The target is 50S ribosomal protein L29 from candidate-phyla bacteria.

Target sequence: MADGILSLQELERSRRQHIRELKLIERMTDEQFEIFKKNFSLGVCDPKIRRREAIEVLKSMILTNLSLQRQKETQSG

Starting antibody Fv, numbered sequentially along each chain: VH: EVQLVESGGGLVQPGGSLRLSCAASGFTSGPSYETWVRQAPGKGLEWVSYIFVQTGSTYYADSVKGRFTISRDNSKNTLYLQMNSLRAEDTAVYYCARFEFGGGNYAFKVWGQGTLVTVSS VL: DIQMTQSPSSLSASVGDRVTITCQASQDISDDLNWYQQKPGKAPKLLIYDASKLHTGVPSRFSGSGSGTDFTFTISSLQPEDIATYYCQQNKDYPLTFGQGTKVEIK

In silico complex, binder last:
């Protein structure tokens, strides 16, 4: 989703959204997540995803976003 | 195709330490845990630990918490299990296994052949 | 923790027989159940995932059914190479847990 064609501003916006989602999901119970995920992008894509896996996938997306940002900043430098 | 090969098992005294290795080849991308599952002689399978390949996040069975450490060297595609303060009940064949998820397919699809750890006086 | 109870613990059957193994979960796990085959001295091998879906390359004589707490694994016509121990494994919540195993032998 966030890839090398996004601007630095677009990368930051995407990352902030994933961080917000991560914080929200970390505060949920597993039961609350089962309801929440029905309208959440990762849950729509993978209806069997559990809260624990969603947390790991969001963390991975944030790491990839930061890597793309550093790559873009190096090219600008 | 992914292959997993364990090594580092052997005989050790109670209180001793061992480090197991699991070399992966033919690695494919995607959300996955690399895991250790053990089987005591004549007994069933017991899940020990996992590491999420992409983030390095870990989880341990209560029976090994504080004594075992899972880690991964992504540059070598090698999973490790550092086992400290070993006890007789840790005697088992230790398998590494790859647990994949996403696409509705949540299972231990790839297993190594196992390495025997014997903890005995 | 979710406990998995297999039945029977062992069985003996003739070649060609229909073999049925059951697995009961201590709480609702929907269809988050896998079945593995383990031959003596070998690593487990995935047969069935999501209670009823056949893993790639697994012979069609193996099947699974069930949802919730009660699950069934069936070998429609037992073959000599099916001598093994079979394990169910729940995939609903951590820690991931296995049944105690069912040893299948030929008469």
């Amino acid at each position: 989703m966030a890839d090398g064609i996004l601007s630095l501003q677009e990368l930051e916006r995407s990352r902030r959204q994933h961080i917000r989602e991560l914080k929200l999901i970390e505060r949920m119970t597993d039961e609350q997540f089962e309801i929440f995920k029905k309208n959440f992008s990762l849950g729509v894509c993978d209806p069997k995803i559990r809260r624990r896996e969603a947390i790991e996938v969001l963390k991975s997306m944030i790491l990839t976003n930061l890597s793309l940002q550093r790559q873009k900043e190096t090219q600008s430098g | 195709e992914v292959q997993l090969v364990e090594s580092g098992g052997g005989l050790v005294q109670p209180g001793g330490s061992l480090r197991l290795s699991c070399a992966a080849s033919g690695f494919t991308s995607g959300p996955s845990y690399e895991t250790w599952v053990r089987q005591a002689p004549g007994k069933g399978l017991e899940w020990v630990s996992y590491i999420f390949v992409q983030t390095g996040s870990t989880y341990y069975a209560d029976s090994v918490k504080g004594r075992f450490t899972i880690s991964r060297d992504n540059s070598k595609n090698t999973l490790y299990l550092q086992m400290n303060s070993l006890r007789a009940e840790d005697t088992a064949v230790y398998y590494c296994a790859r647990f994949e998820f996403g696409g509705g397919n949540y299972a231990f699809k790839v297993w190594g052949q196992g390495t025997l750890v014997t903890v005995s006086s | 923790d979710i406990q998995m109870t297999q039945s029977p613990s062992s069985l003996s059957a003739s070649v060609g027989d229909r073999v049925t193994i059951t697995c009961q979960a201590s709480q609702d796990i929907s269809d988050d159940l896998n079945w593995y085959q383990q031959k003596p001295g070998k690593a487990p091998k995935l047969l069935i995932y999501d209670a009823s879906k056949l893993h790639t390359g697994v012979p069609s004589r193996f099947s699974g059914s069930g949802s919730g707490t009660d699950f069934t694994f069936t070998i429609s016509s037992l073959q000599p190479e099916d001598i093994a121990t079979y394990y169910c494994q729940q995939n609903k919540d951590y820690p991931l847990t296995f049944g105690q195993g069912t040893k299948v032998e030929i008469k």

All structures and binding outcomes here are computed predictions, not measurements.

## Variant 1

Q: Before heavy Tyr106Ile (CDR-H3) with light Asp50Arg (CDR-L2) and Asp93Glu (CDR-L3) goes on the order sheet, does it hurt predicted binding?

A: Yes, it suffers, and no reliable complex emerges. Ile cannot keep heavy Tyr106's hydrogen bond to target Asp46, and Arg reverses the charge that pairs light Asp50 with target Lys48. Either may matter. The starting design remains the parent sequence.

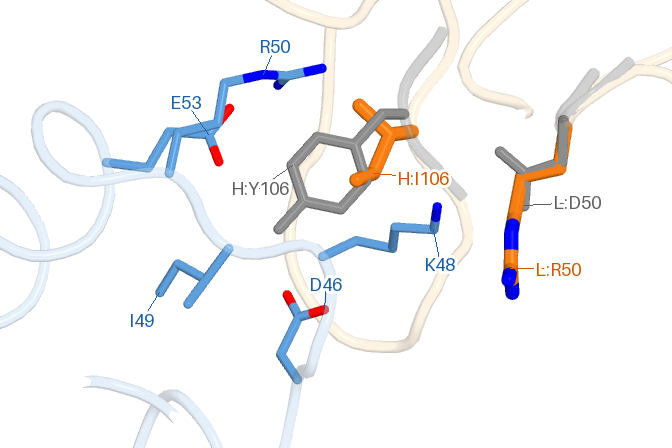
Heavy Tyr106Ile and light Asp50Arg near target Asp46, Lys48 and Glu53, with old side chains gray, new ones orange and target residues blue. Each close-up shows one of several predicted models, with close polar atoms joined by dashes; the text goes by what most predictions agree on, which may be fewer bonds.

## Variant 2

Q: Is heavy Ser57Ala (CDR-H2) with Phe101His and Tyr106Phe (CDR-H3) predicted to be beneficial, detrimental or neutral?

A: Strongly detrimental, with no dependable binding mode. Heavy Ser57 and Tyr106 lose the hydroxyls that can hydrogen-bond to target Glu56 and Asp46, while the ring against target Glu53 turns polar. These effects cannot be separated.

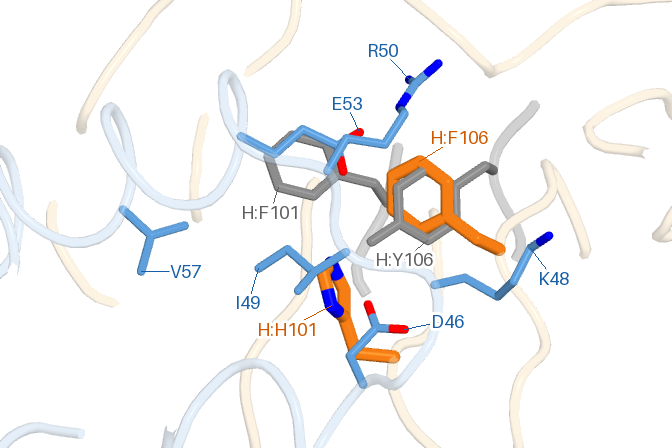
Heavy Tyr106Phe and Phe101His near target Asp46, Glu53 and Val57.

## Variant 3

Q: Is light Leu96Phe (CDR-L3) a predicted gain, loss or neutral?

A: Loss. The complex becomes uncertain, yet light Leu96 has no stable contact to lose, so the contacts offer no explanation.

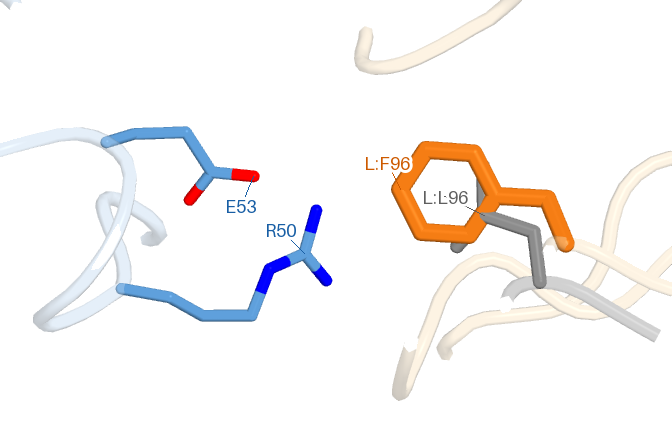
Light Leu96Phe near target Arg50 and Glu53.

## Variant 4

Q: Does heavy Ser32Phe and Glu34Ile (CDR-H1) with light Leu96Phe hurt predicted binding?

A: No, it is essentially neutral. Neither heavy position engages the target before or after, and light Phe96 only grazes target Arg50 and Glu53. The heavy mutations may offset its cost indirectly. The parent sequence stays.

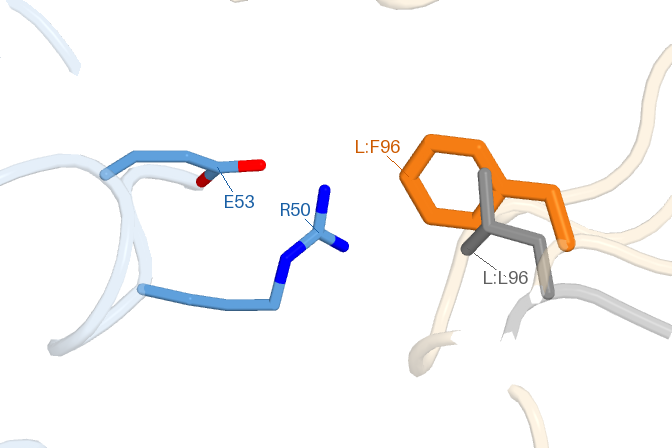
Light Leu96Phe with target Arg50 and Glu53.

## Variant 5

Q: Choose a predicted label for heavy Tyr106Arg with light Lys92Arg and Tyr94Leu (CDR-L3): beneficial, detrimental or neutral.

A: Beneficial. Heavy Arg106 replaces a hydrogen bond with salt bridges to target Asp46 and Glu53, plausibly suiting this acidic pair. Light Arg92 adds a backbone hydrogen bond to target Arg52 and packs against target Arg50 despite their like charges. Light Leu94 keeps Tyr's packing on target Arg52 but loses its hydrogen bond to Glu53. No mutation can be credited alone, and all three enter the parent sequence.

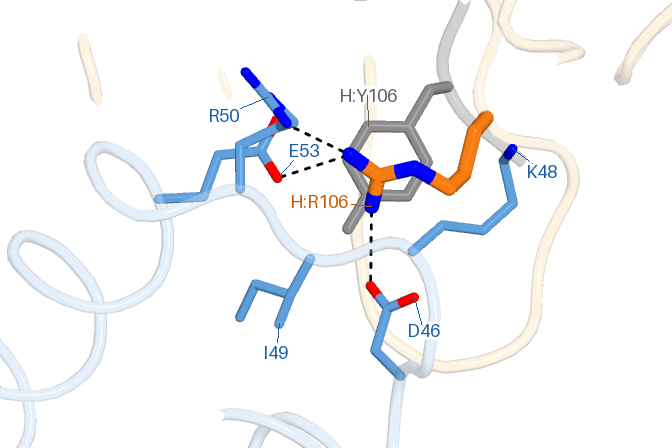
Heavy Tyr106Arg near target Asp46, Lys48 and Glu53.

## Variant 6

Q: Label light Asp31His (CDR-L1), Asp50Met and Arg92Thr together as a predicted gain, loss or neutral.

A: A large loss, leaving no trustworthy complex. Two salt bridges to target Lys48 are removed along with the long side chain lying against target Arg50. The missing acids are a plausible cause.

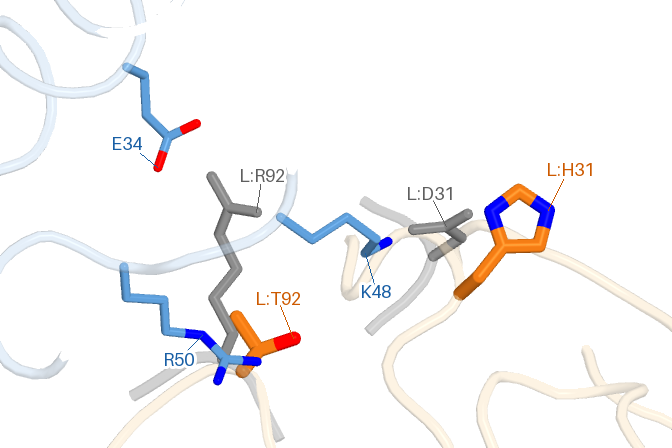
Light Arg92Thr and Asp31His near target Lys48 and Arg50.

## Variant 7

Q: Before heavy Phe52Arg (CDR-H2) with light Arg92Thr and Asp93Gln is ordered, does it hurt predicted binding?

A: Yes, badly, and the antibody's placement becomes unreliable. In the parent sequence, heavy Phe52 rests on target Glu56 and Val57, while light Asp93 salt-bridges target Arg50 and Arg52. Replacing the ring, neutralizing the acid and shortening light Arg92 could each contribute.

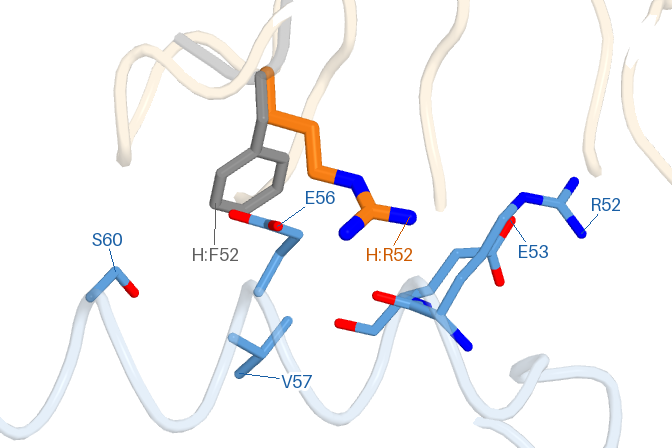
Heavy Phe52Arg, overlaid on the earlier design's pose, near target Glu56 and Val57.

## Variant 8

Q: Is heavy Pro31Tyr (CDR-H1), Tyr59His (CDR-H2) and Gly102Leu (CDR-H3) together predicted to be beneficial, detrimental or neutral?

A: Beneficial. Where Gly only brushes target Asp46, heavy Leu102 packs against target Cys45, Asp46 and Val57 and forms a backbone hydrogen bond to Asp46. Heavy Tyr31 keeps Pro's contact with target Val57, while His59 gives up a hydrogen bond to target Glu56. The added packing may explain the gain, though it is not isolated. All three carry forward.

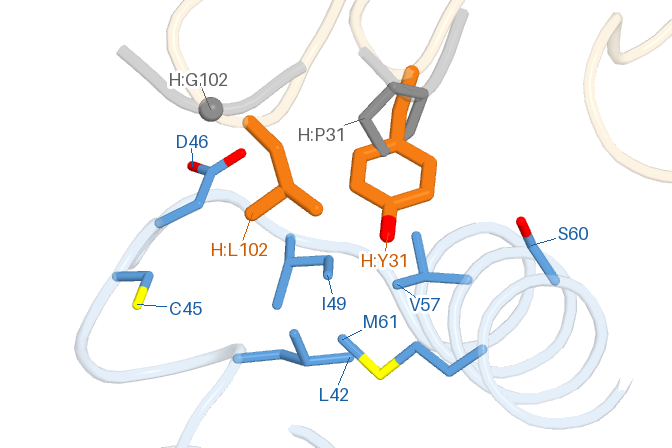
Heavy Gly102Leu and Pro31Tyr near target Cys45, Asp46 and Val57.

## Variant 9

Q: Is heavy Phe52Asn a predicted gain, loss or neutral?

A: Loss. Asn trades packing on target Glu56 for a hydrogen bond, and other hydrogen bonds appear elsewhere. They apparently do not make up for the ring's broad surface.

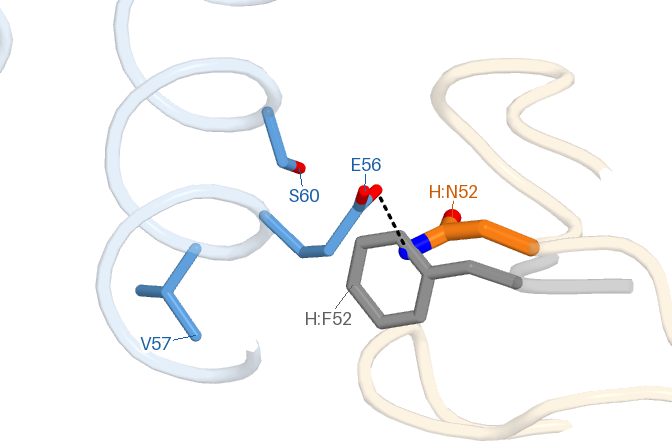
Heavy Phe52Asn near target Glu56, Val57 and Ser60.

## Variant 10

Q: Does heavy Phe101Leu hurt predicted binding?

A: No, it helps and joins the parent sequence. Leu keeps the contact with target Glu53 but loses Val57. Meanwhile heavy Tyr31, Tyr33 and Phe52 gain packing on target Ser60, Glu53 and Val57, respectively. The smaller side chain may let its neighbors settle closer, although some light-chain bonds to target Arg50 disappear.

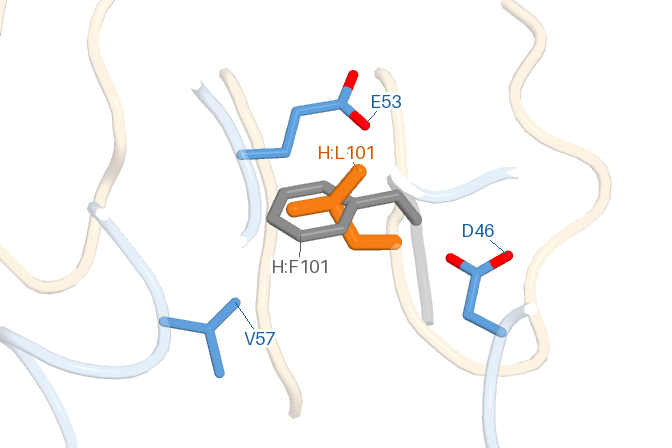
Heavy Phe101Leu near target Glu53 and Val57.

## Variant 11

Q: Choose a predicted label for heavy Leu101Phe with light Asn91Ser (CDR-L3) and Leu96Phe: beneficial, detrimental or neutral.

A: Strongly detrimental. Heavy Phe101 regains target Val57, but heavy Tyr31 leaves target Ser60 and heavy Tyr50 loses its hydrogen bond to target Arg52. Both light positions have at most marginal contact before and after. Undoing the previous gain probably accounts for part of the drop.

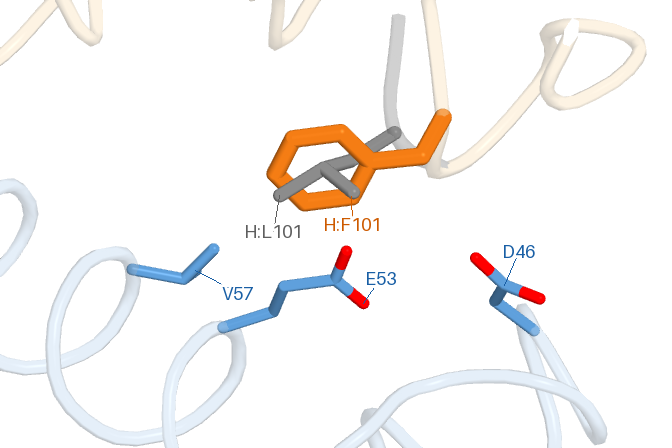
Heavy Leu101Phe near target Glu53 and Val57.

## Variant 12

Q: Label heavy Leu102Phe as a predicted gain, loss or neutral.

A: Gain. In the current parent sequence, Leu packs only on target Asp46. Phe keeps this contact and the backbone hydrogen bond while reaching target Leu42, Cys45, Ile49 and Val57. The larger ring seems to fill this hydrophobic patch better, and it carries forward.

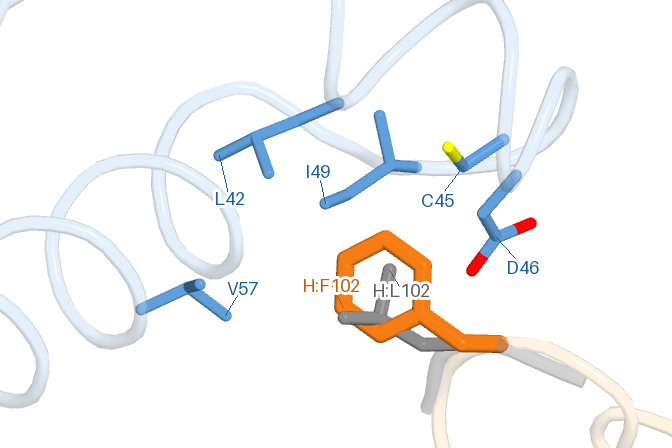
Heavy Leu102Phe among target Leu42, Cys45, Asp46, Ile49 and Val57.

## Variant 13

Q: Before light Asp50Tyr goes on the order sheet, does it hurt predicted binding?

A: Yes. Tyr still lies against target Lys48 but cannot form Asp's salt bridge, and light Asp32 loses its own bridge to that lysine. Charge appears to matter more here than contact alone.

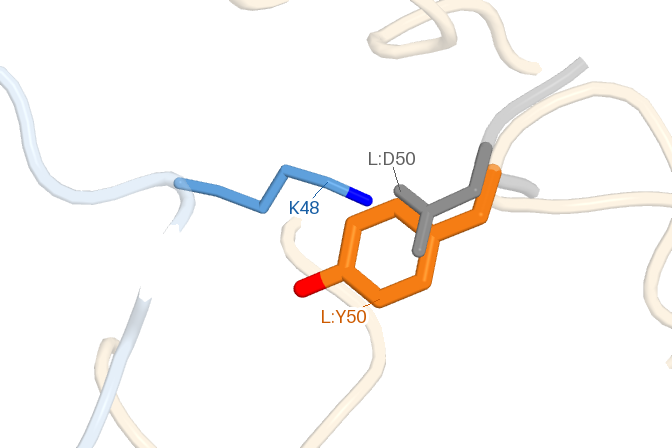
Light Asp50Tyr beside target Lys48.

## Variant 14

Q: Is heavy Tyr31Pro with light Arg92Lys and Leu94Tyr predicted to be beneficial, detrimental or neutral?

A: Strongly detrimental. Heavy Pro31 loses target Ser60, and light Lys92 keeps only a backbone hydrogen bond to target Arg50. Light Tyr94 adds contacts, including a hydrogen bond to target Glu53. However, heavy Phe102's backbone bond to target Asp46 and light Asp93's bridge to target Arg50 vanish. The result supports the three replaced residues only as a group.

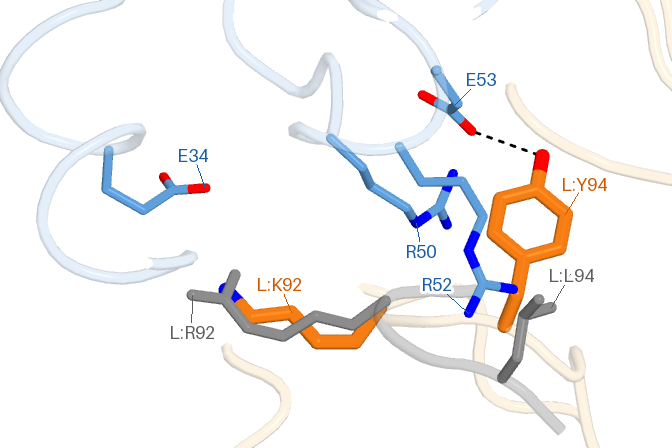
Light Arg92Lys and Leu94Tyr near target Arg50, Arg52 and Glu53.

## Variant 15

Q: Is heavy Phe102Pro a predicted gain, loss or neutral?

A: Loss. Pro only skims target Val44 and Asp46, abandoning the hydrophobic patch and the backbone hydrogen bond. Its small ring and missing backbone NH may both be responsible.

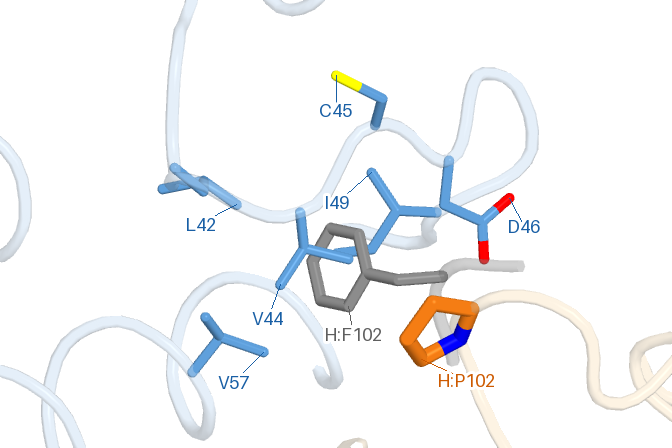
Heavy Phe102Pro near target Leu42, Val44, Asp46 and Ile49.

## Variant 16

Q: Do light Asp50Tyr, Asp93Gln and Leu94Asp together hurt predicted binding?

A: Yes, severely. Light Asp94 takes over the salt bridges to target Arg50 and Arg52 that Gln93 gives up. But light Tyr50 again lacks the bridge to target Lys48, and heavy Thr55 loses packing on target Lys59 and Ser60. Only Asp50Tyr has been shown to be unfavorable alone.

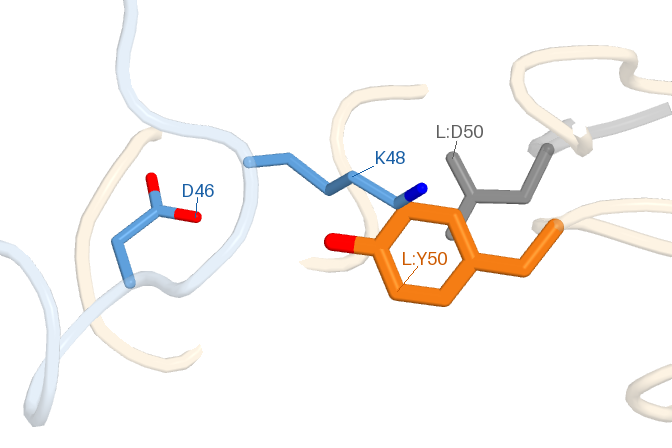
Light Asp50Tyr near target Asp46 and Lys48.

## Variant 17

Q: Choose a predicted label for light Asp31Trp: beneficial, detrimental or neutral.

A: Strongly detrimental. A salt bridge to target Lys48 becomes a glancing contact, and light Arg92 and Asp93 lose packing and a salt bridge, respectively, with target Arg50. A bulky neutral ring seems poorly suited to this charged loop.

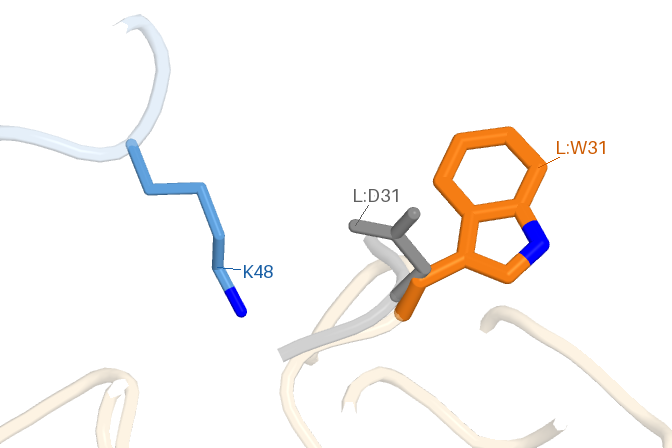
Light Asp31Trp beside target Lys48.

## What the predictions favor

The best design is variant 12, with a confidently modelled interface and far better predicted binding than the start. It carries heavy Pro31Tyr, Tyr59His, Phe101Leu, Gly102Phe and Tyr106Arg, plus light Lys92Arg and Tyr94Leu.

Final sequence: VH: EVQLVESGGGLVQPGGSLRLSCAASGFTSGYSYETWVRQAPGKGLEWVSYIFVQTGSTHYADSVKGRFTISRDNSKNTLYLQMNSLRAEDTAVYYCARFELFGGNRAFKVWGQGTLVTVSS VL: DIQMTQSPSSLSASVGDRVTITCQASQDISDDLNWYQQKPGKAPKLLIYDASKLHTGVPSRFSGSGSGTDFTFTISSLQPEDIATYYCQQNRDLPLTFGQGTKVEIK

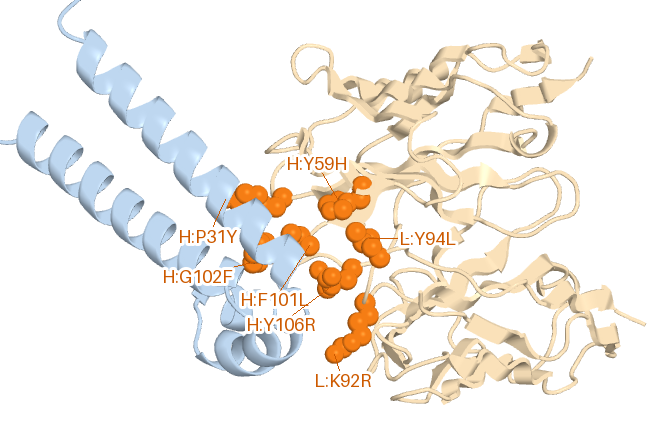
The final complex, with the target pale blue, the antibody pale orange and side chains that differ from the start as orange spheres.

On the light chain, the predictions favor acids facing the target's basic residues: Asp31, Asp32 and Asp50 around Lys48, and Asp93 against Arg50 and Arg52. Light Arg92 and Leu94 pack alongside, though neither is tested alone.

On the heavy chain, they favor a large hydrophobic ring at 102 for target Leu42, Cys45, Ile49 and Val57, with the smaller Leu at 101. Heavy Arg106, supported only in combination, bridges target Asp46 and Glu53. Along the target helix, heavy Tyr31 and Phe52 supply aromatic packing, while the hydroxyls of heavy Thr55 and Ser57 hydrogen-bond to target Glu56.

The predictions argue against removing the acids around target Lys48, exchanging heavy Phe52 for a polar residue, restoring Phe at heavy 101, or placing Pro at heavy 102.